Q: The target is a bacterial repeat protein of the TIGR04076 family, possibly a single domain of it, with this sequence: MKKKNVTIILRERRGACACHRGHQVGDRFDYASERGKLCPLAMHVAFPYIDIIRYGGEAPRVRDGRILFSCPDPDVLNIFELVPEEQPDDQE

The starting nanobody, numbered sequentially like the target, is: QVQLVESGGGLVQSGDSLRLSCTASGRTFGINIMGWYRQAPGKRRELVADISSEGNPFYADSVKGRFTISRDNTKDTVYLQMNSLKPEDTAVYYCNARDNERRLNYWGKGTQVTVSS

Here is the predicted structure of the unmutated complex.
């Protein structure tokens, strides 16, 4: 079974406190190669959604066209987007 | 299929401005996110800015305050106004259009932006 990759993008920080891992809005993480760079708490929240997407399941929690989740730190509230990779080859 | 055509790239000096545009054509129904990514040599492609069909924009921290994204839904066109350009903005800029509900993700061929000091 070919697993699809997912890109994780930090879209917004709604909380007052900076992320302990130093994540900044605009940061991106390639799940397949960079999952260790994402905050473990954020990864814990993300993992079930990412696995559903990677194994071809329906995209959960689409809002305004985006698949979103938040980190669980109530003082930080980083809002992440999941972008499933069905990128075309360099030619369509 | 959706085809994305970028324009507006080029060679400019540090501090200059450029405006990129990208028009989607073909089966554009369902596209709800349009935006721009960039890739410098030896680096991975990174998000610069995107905007939803409702007009809600997002900016990477590195460009916030300098770049402005906007969208004309009647023309299926997204614009990126790039002000106060820096050499580190040098990259190929790729237009992106997405429909996350249907898991459709389209990319343009890219347009080179080069900022000399």
């Amino acid at each position: 079974m070919k697993k699809k990759n997912v890109t994780i993008i930090l879209r917004e920080r709604r909380g007052a406190c900076a992320c302990h891992r130093g994540h900044q809005v605009g940061d991106r993480f390639d799940y397949a190669s960079e999952r260790g760079k994402l905050c473990p708490l954020a990864m814990h929240v993300a993992f079930p959604y990412i696995d559903i997407i990677r194994y071809g399941g329906e995209a959960p929690r689409v809002r305004d066209g985006r698949i979103l989740f938040s980190c669980p730190d109530p003082d930080v509230l980083n809002i992440f987007e999941l972008v499933p990779e069905e990128q075309p080859d360099d030619q369509e | 299929q959706v085809q994305l055509v970028e324009s507006g790239g080029g060679l400019v000096q540090s501090g200059d401005s450029l405006r990129l545009s990208c028009t989607a054509s073909g089966r554009t129904f369902g596209i709800n996110i349009m935006g721009w990514y960039r890739q410098a040599p030896g680096k991975r492609r990174e998000l610069v800015a995107d905007i939803s069909s409702e007009g809600n924009p997002f900016y990477a921290d590195s460009v916030k305050g300098r770049f402005t994204i906007s969208r004309d839904n009647t023309k299926d066109t997204v614009y990126l106004q790039m002000n106060s350009l820096k050499p580190e903005d040098t990259a190929v800029y790729y237009c992106n259009a997405r429909d996350n509900e249907r898991r459709l993700n389209y990319w343009g061929k890219g347009t080179q932006v080069t900022v000399s000091s």

A: Every structure and binding effect discussed here is computed, and none has been measured.

Q: The first trial swaps S to G at position 52, in the binder's CDR2. What happens?

A: It underperforms in silico, so the starting design remains the reference. S52 hydrogen-bonds to D64 in a target loop, whereas the glycine variant cannot be placed reliably. Losing the hydroxyl probably removes an anchor.

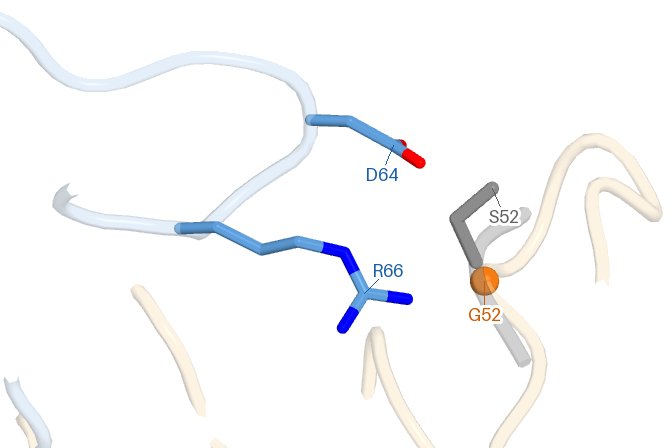
S to G at position 52 beside the target's D64 and R66, with the old side chain gray, the new one orange and target residues blue. Each close-up shows one of several predicted models, with close polar atoms joined by dashes; the description keeps to bonds found in a majority of the models.

Q: What about F to M at position 58, also in CDR2?

A: Computed binding goes up, and this becomes the reference. F58 rests against the target's R11, while M58 reaches both R11 and R66. A flexible, nonpolar chain may fit along the arginine stems better than a rigid ring. The binder's L47 also gains contact with R11, although its R45 loses a backbone hydrogen bond to the target's R28.

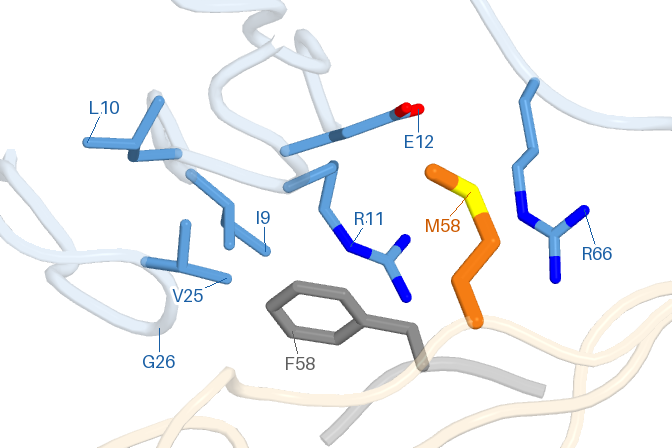
F to M at position 58, with target residues including R11 and R66.

Q: And S to A at position 52?

A: The design is predicted to bind much more weakly, and the swap is dropped. Alanine is close to serine in size but cannot hydrogen-bond to the target's D64, and no dependable pose emerges. Together with the glycine result, this points to the hydroxyl as the useful feature.

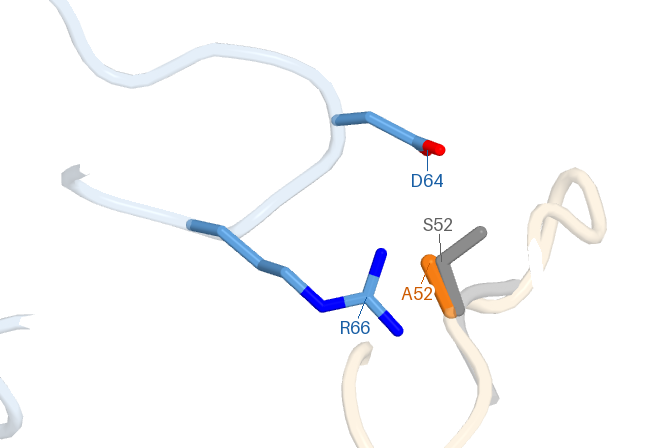
S to A at position 52, overlaid on the earlier pose, with the target's D64 and R66.

Q: How does N to L at position 32 fare together with R to T at position 102?

A: Computed binding is essentially unchanged, and the reference stays. In CDR1, N32 only grazes the target's G65, and leucine makes no lasting contact. Position 102 in CDR3 has no consistent partner with either side chain, which may be why the pair matters so little.

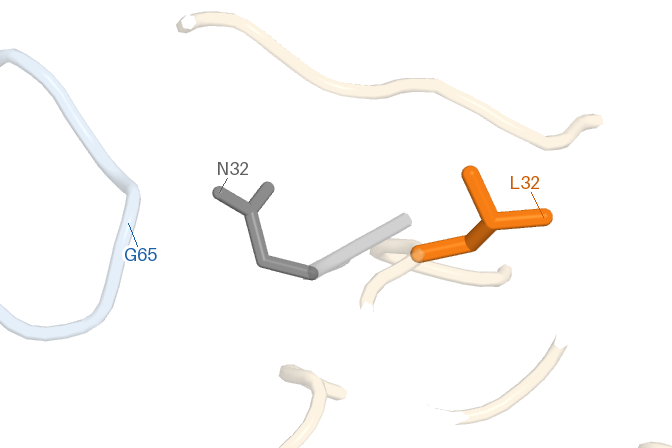
N to L at position 32, with the target's G65.

Q: Suppose N to T at position 32 comes with L to H at position 104?

A: The pair is predicted to impair binding and is set aside. T32 brushes the target's G65 just as asparagine does. In CDR3, L104 lightly touches the target's D90, a contact histidine does not keep. Such faint differences do not explain the decline.

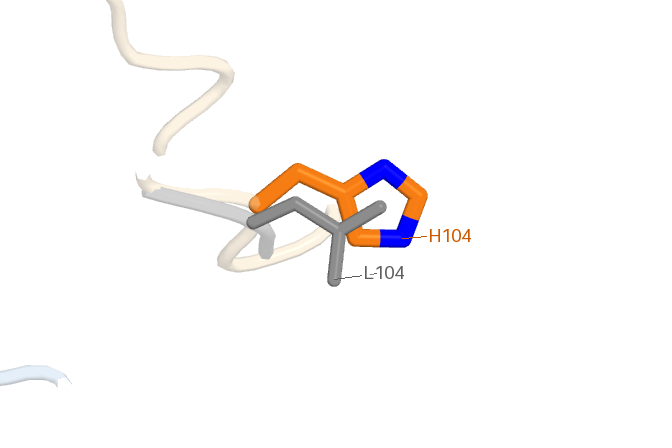
L to H at position 104, with the old binder overlaid on the new pose and no target residue near enough to draw.

Q: What comes of M to Y at position 58 plus R to D at position 98?

A: This underperforms by a wide margin in silico and is discarded. In the reference, M58 lies against the target's R11 and R66, while R98 in CDR3 forms a salt bridge with the target's E81 and leans on V83. The variant has no trustworthy pose. Aspartate could repel E81 and tyrosine could crowd the arginines, but their effects cannot be separated.

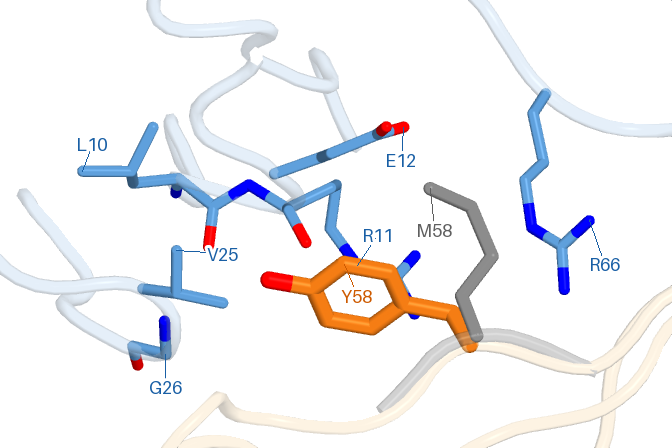
M to Y at position 58, overlaid on the earlier pose, with target residues including R11 and R66.

Q: And N to V at position 56 with R to G at position 98?

A: Computed binding drops sharply, leaving the reference in place. N56 in CDR2 hydrogen-bonds to the target's D64 and makes a backbone hydrogen bond with R66. Valine has no polar side chain to offer D64, and glycine cannot replace the salt bridge to the target's E81. Either loss might explain why the prediction finds no settled pose.

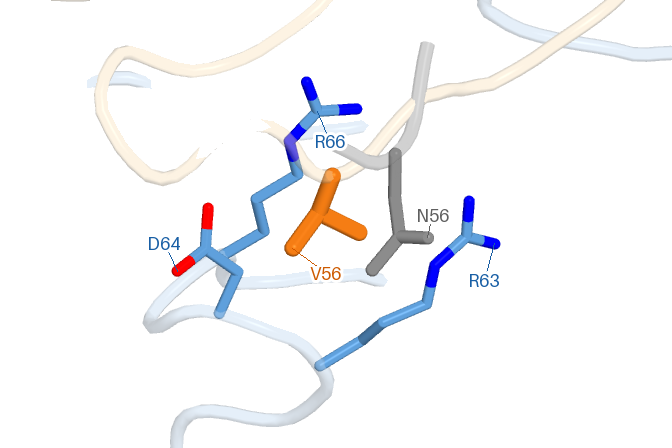
N to V at position 56, with the target's R63, D64 and R66.

Q: What do I to V at position 51 and Y to W at position 59 do?

A: They are predicted to impair binding, so neither is kept. These CDR2 residues only skim the target, I51 at R66 and Y59 at R11, yet the variant's placement becomes uncertain. The contacts give no clear reason.

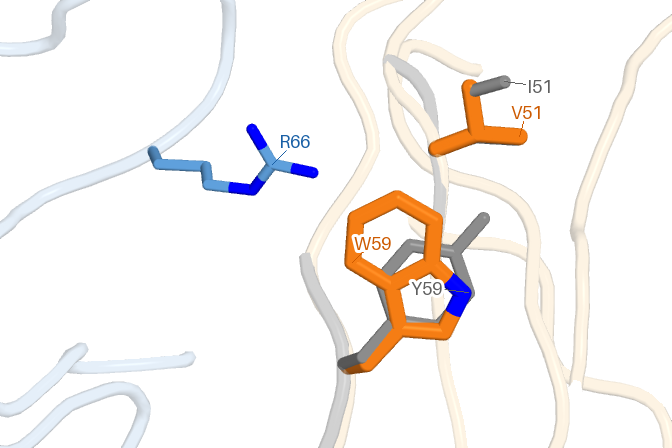
Y to W at position 59 and I to V at position 51, overlaid on the earlier pose, with the target's R66.

Q: In CDR3, what about E to K at position 101 with R to Y at position 103?

A: The design is predicted to bind far more tightly and becomes the reference. E101 has no stable partner, whereas K101 meets the target's V62. R103 touches the target's K4, G56 and P84 and hydrogen-bonds to the G57 backbone, but brings positive charge near K4. Y103 keeps those contacts without the charge, adds I53 and A59, and also hydrogen-bonds to the A59 backbone. A ring with a polar tip seems suited to this partly nonpolar patch, though the gain belongs to the pair.

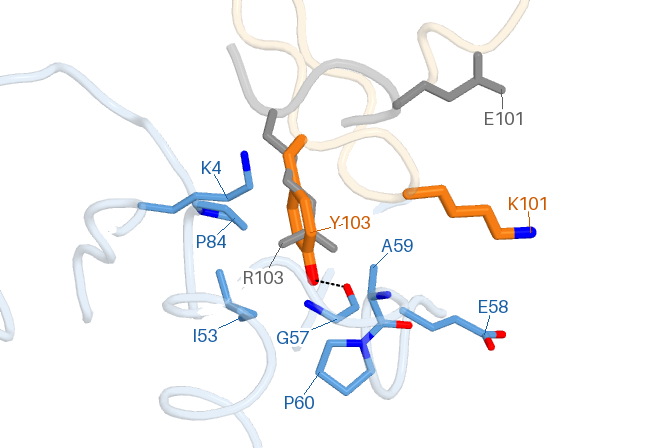
R to Y at position 103 and E to K at position 101, with target residues including K4, I53, G57, A59 and P84.

Q: How does N to D at position 105, in the same loop, turn out?

A: Computed binding falls steeply, and the swap is rejected. N105 sits against the target's E85 and hydrogen-bonds to its backbone. Aspartate has a similar shape, but it lacks the amide donor and puts negative charge beside that glutamate, both likely costs. The binder's D50 also loses its backbone hydrogen bond to the target's R66.

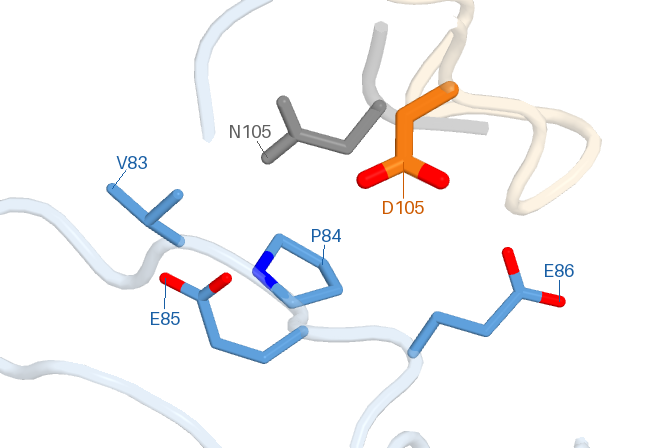
N to D at position 105, with the target's V83, P84, E85 and E86.

Q: What follows from F to S at position 29 and Y to L at position 59?

A: The pair outperforms the reference in silico and replaces it. Position 29 in CDR1 has no persistent target contact either way, and L59 skims the target's R11 as tyrosine does. New backbone-mediated hydrogen bonds appear elsewhere, from the binder's M58 to R11 and from its N105 to the target's P84. The benefit may therefore be indirect, and neither swap can be credited alone.

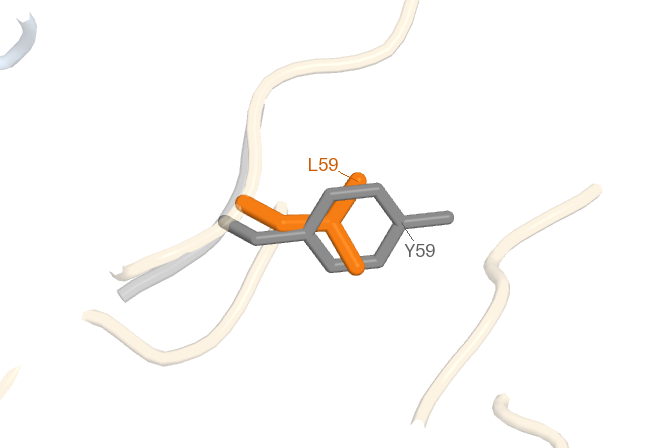
Y to L at position 59, with no target residue near enough to draw.

Q: And Y to K at position 103?

A: It is predicted to impair binding severely and is not retained. Y103 nestles among the target's K4, I53, G56, A59 and P84 and bonds to the loop backbone. With lysine, no reliable pose is found. A thin, charged chain presumably cannot replace the ring's broad contact, and may also be repelled by K4.

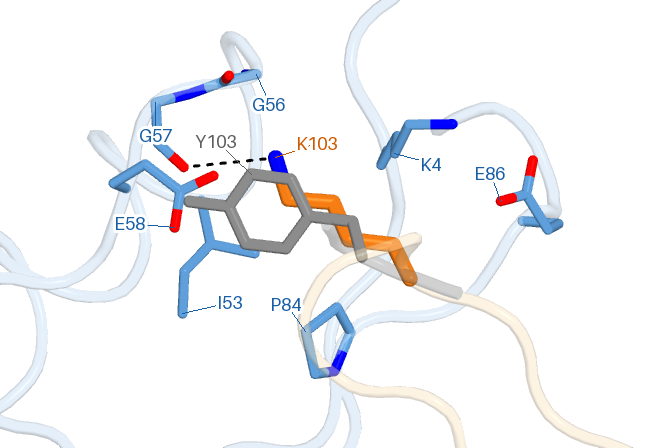
Y to K at position 103, with target residues including K4, I53, G57 and P84.

Q: What about I to L at position 51 alongside Y to D at position 103?

A: The design is predicted to bind much more weakly, so the reference holds. I51 has only a glancing contact with the target's R66, whereas Y103 covers the patch around the target's I53 and P84. The variant cannot be positioned with confidence. Losing the ring is the likelier cause, but this trial does not isolate it.

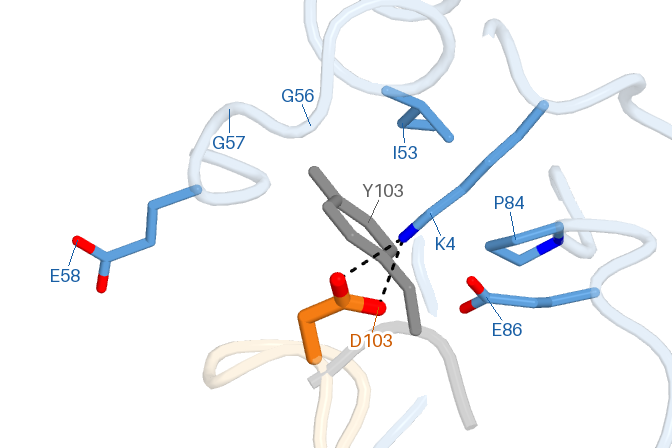
Y to D at position 103, with target residues including K4, I53, G57 and P84.

Q: What does E to D at position 54, in CDR2, do?

A: Computed binding stays about level, and the reference keeps its glutamate. E54 touches the target's D64 despite their shared negative charge. The shorter aspartate loses the touch but remains near D64, so the electrostatics probably change little.

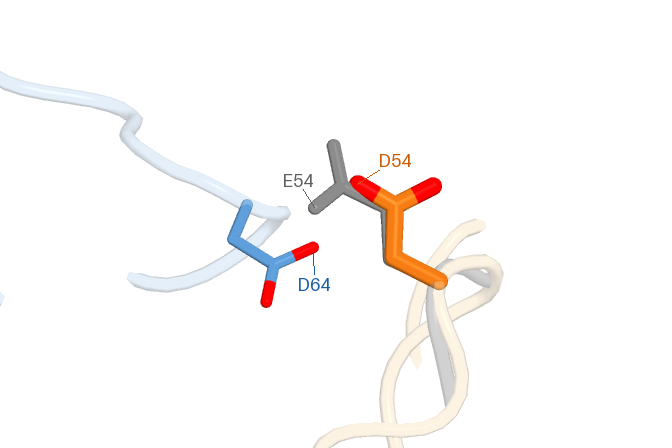
E to D at position 54, with the target's D64.

Q: How about I to T at position 33 with L to T at position 59?

A: This underperforms badly in silico and is dropped. I33 in CDR1 lies against the target's G65 and R66, and threonine trades that fit for a hydrogen bond to the G65 backbone. Position 59 still only brushes the target's R11. Elsewhere, the binder's Y37 loses hold of the target's E86, and its N105 loses the bond to the E85 backbone. The new hydrogen bond apparently cannot offset the pair's losses.

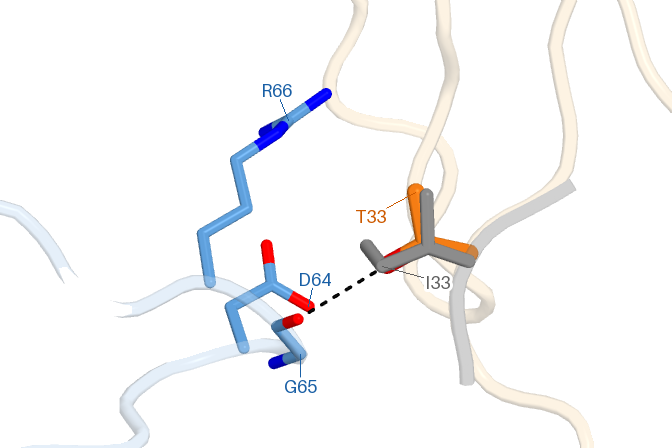
I to T at position 33, with the target's D64, G65 and R66.

Q: What if M to F at position 58 is paired with Y to R at position 103?

A: Computed binding goes down heavily, and neither swap stays. Both restore starting residues, giving up M58's fit against the target's R11 and R66 and Y103's reach to I53 and A59. That agrees with the earlier trials, but does not explain why no firm pose emerges, since the starting design has one with both residues.

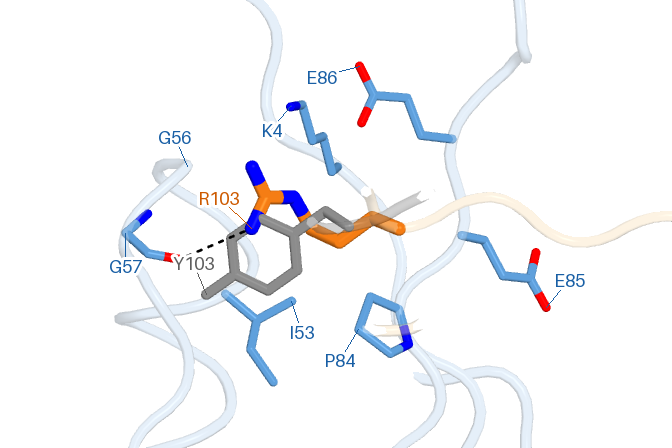
Y to R at position 103, with target residues including K4, I53, G57 and P84.

Q: And N to T at position 100 with N to Q at position 105, both in CDR3?

A: They are predicted to impair binding greatly, so the reference stands. N100 hydrogen-bonds to the backbone of the target's G65, and N105 to that of P84 and E85. T100 and Q105 still touch G65 and E85 respectively, but without those bonds. The binder's Y37 also loses the target's E86. Backbone partners probably demand a precise side-chain reach.

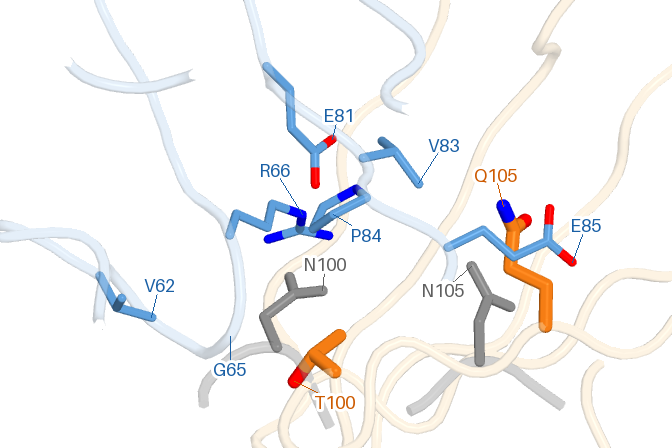
N to Q at position 105 and N to T at position 100, with target residues including G65, P84 and E85.

Q: What happens with Y to D at position 103 alone?

A: It underperforms markedly in silico and is discarded. D103 forms a salt bridge with the target's K4 and still meets P84, but loses I53, G56, A59 and the backbone hydrogen bonds to G57 and A59. The pose shifts, and the binder's Y37 parts from the target's E86. Complementary charge seems a poor substitute for filling this patch.

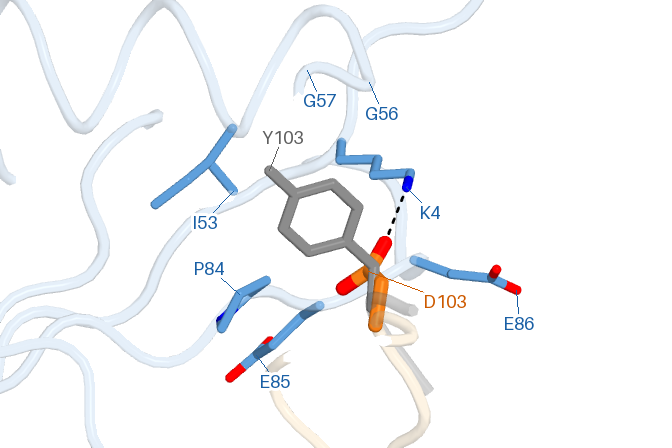
Y to D at position 103, with target residues including K4, I53, G57 and P84.

Q: And N to Q at position 105 by itself?

A: The design is predicted to bind more weakly, and asparagine stays. Glutamine, one methylene longer, loses the hydrogen bonds to the target's P84 and E85 backbone and only grazes that stretch. The binder's Y37 and W107 also lose contact with the target's E86. The decline is smaller than with T100 present, suggesting that N100 contributes too.

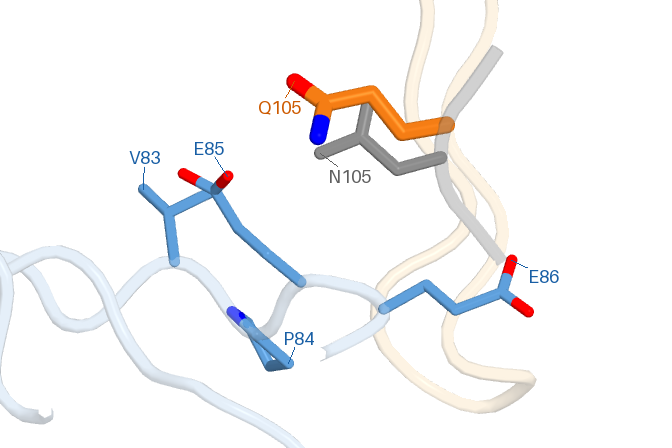
N to Q at position 105, with the target's V83, P84, E85 and E86.

Q: Which design comes out best overall?

A: The one carrying S29, M58, L59, K101 and Y103, which is predicted to bind far more tightly than the start and has a confidently modelled interface: QVQLVESGGGLVQSGDSLRLSCTASGRTSGINIMGWYRQAPGKRRELVADISSEGNPMLADSVKGRFTISRDNTKDTVYLQMNSLKPEDTAVYYCNARDNKRYLNYWGKGTQVTVSS

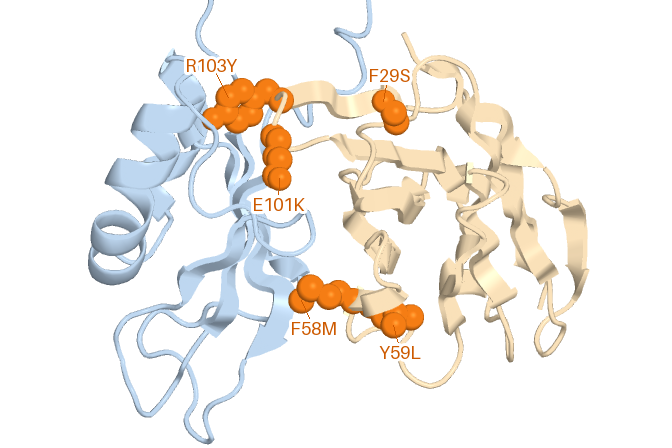
The final complex, with the target pale blue, the binder pale orange and side chains that differ from the start as orange spheres.

Q: What does this target want from a binder?

A: In CDR3, the predictions favor tyrosine at 103, its ring covering the patch around the target's I53 and P84 and its hydroxyl available to the loop backbone. At 105 they favor a short, neutral amide facing the P84 and E85 backbone. In CDR2, they favor a small hydroxyl at 52 for the target's D64 and flexible methionine at 58 against R11 and R66.

With support only from paired swaps, they also favor nonpolar I33, hydrogen-bonding N56 and N100, and positive R98 opposite the target's E81. The binder's D50 pairs with the target's R11 and R66, its R44 with E34, and its Y37 and W107 meet E86, though no trial swaps these.

The predictions disfavor charged residues at 103, an acid or longer amide at 105, and removing the hydroxyl at 52. Even swaps that look conservative, or that add a salt bridge, can lower computed binding when they give up a close fit.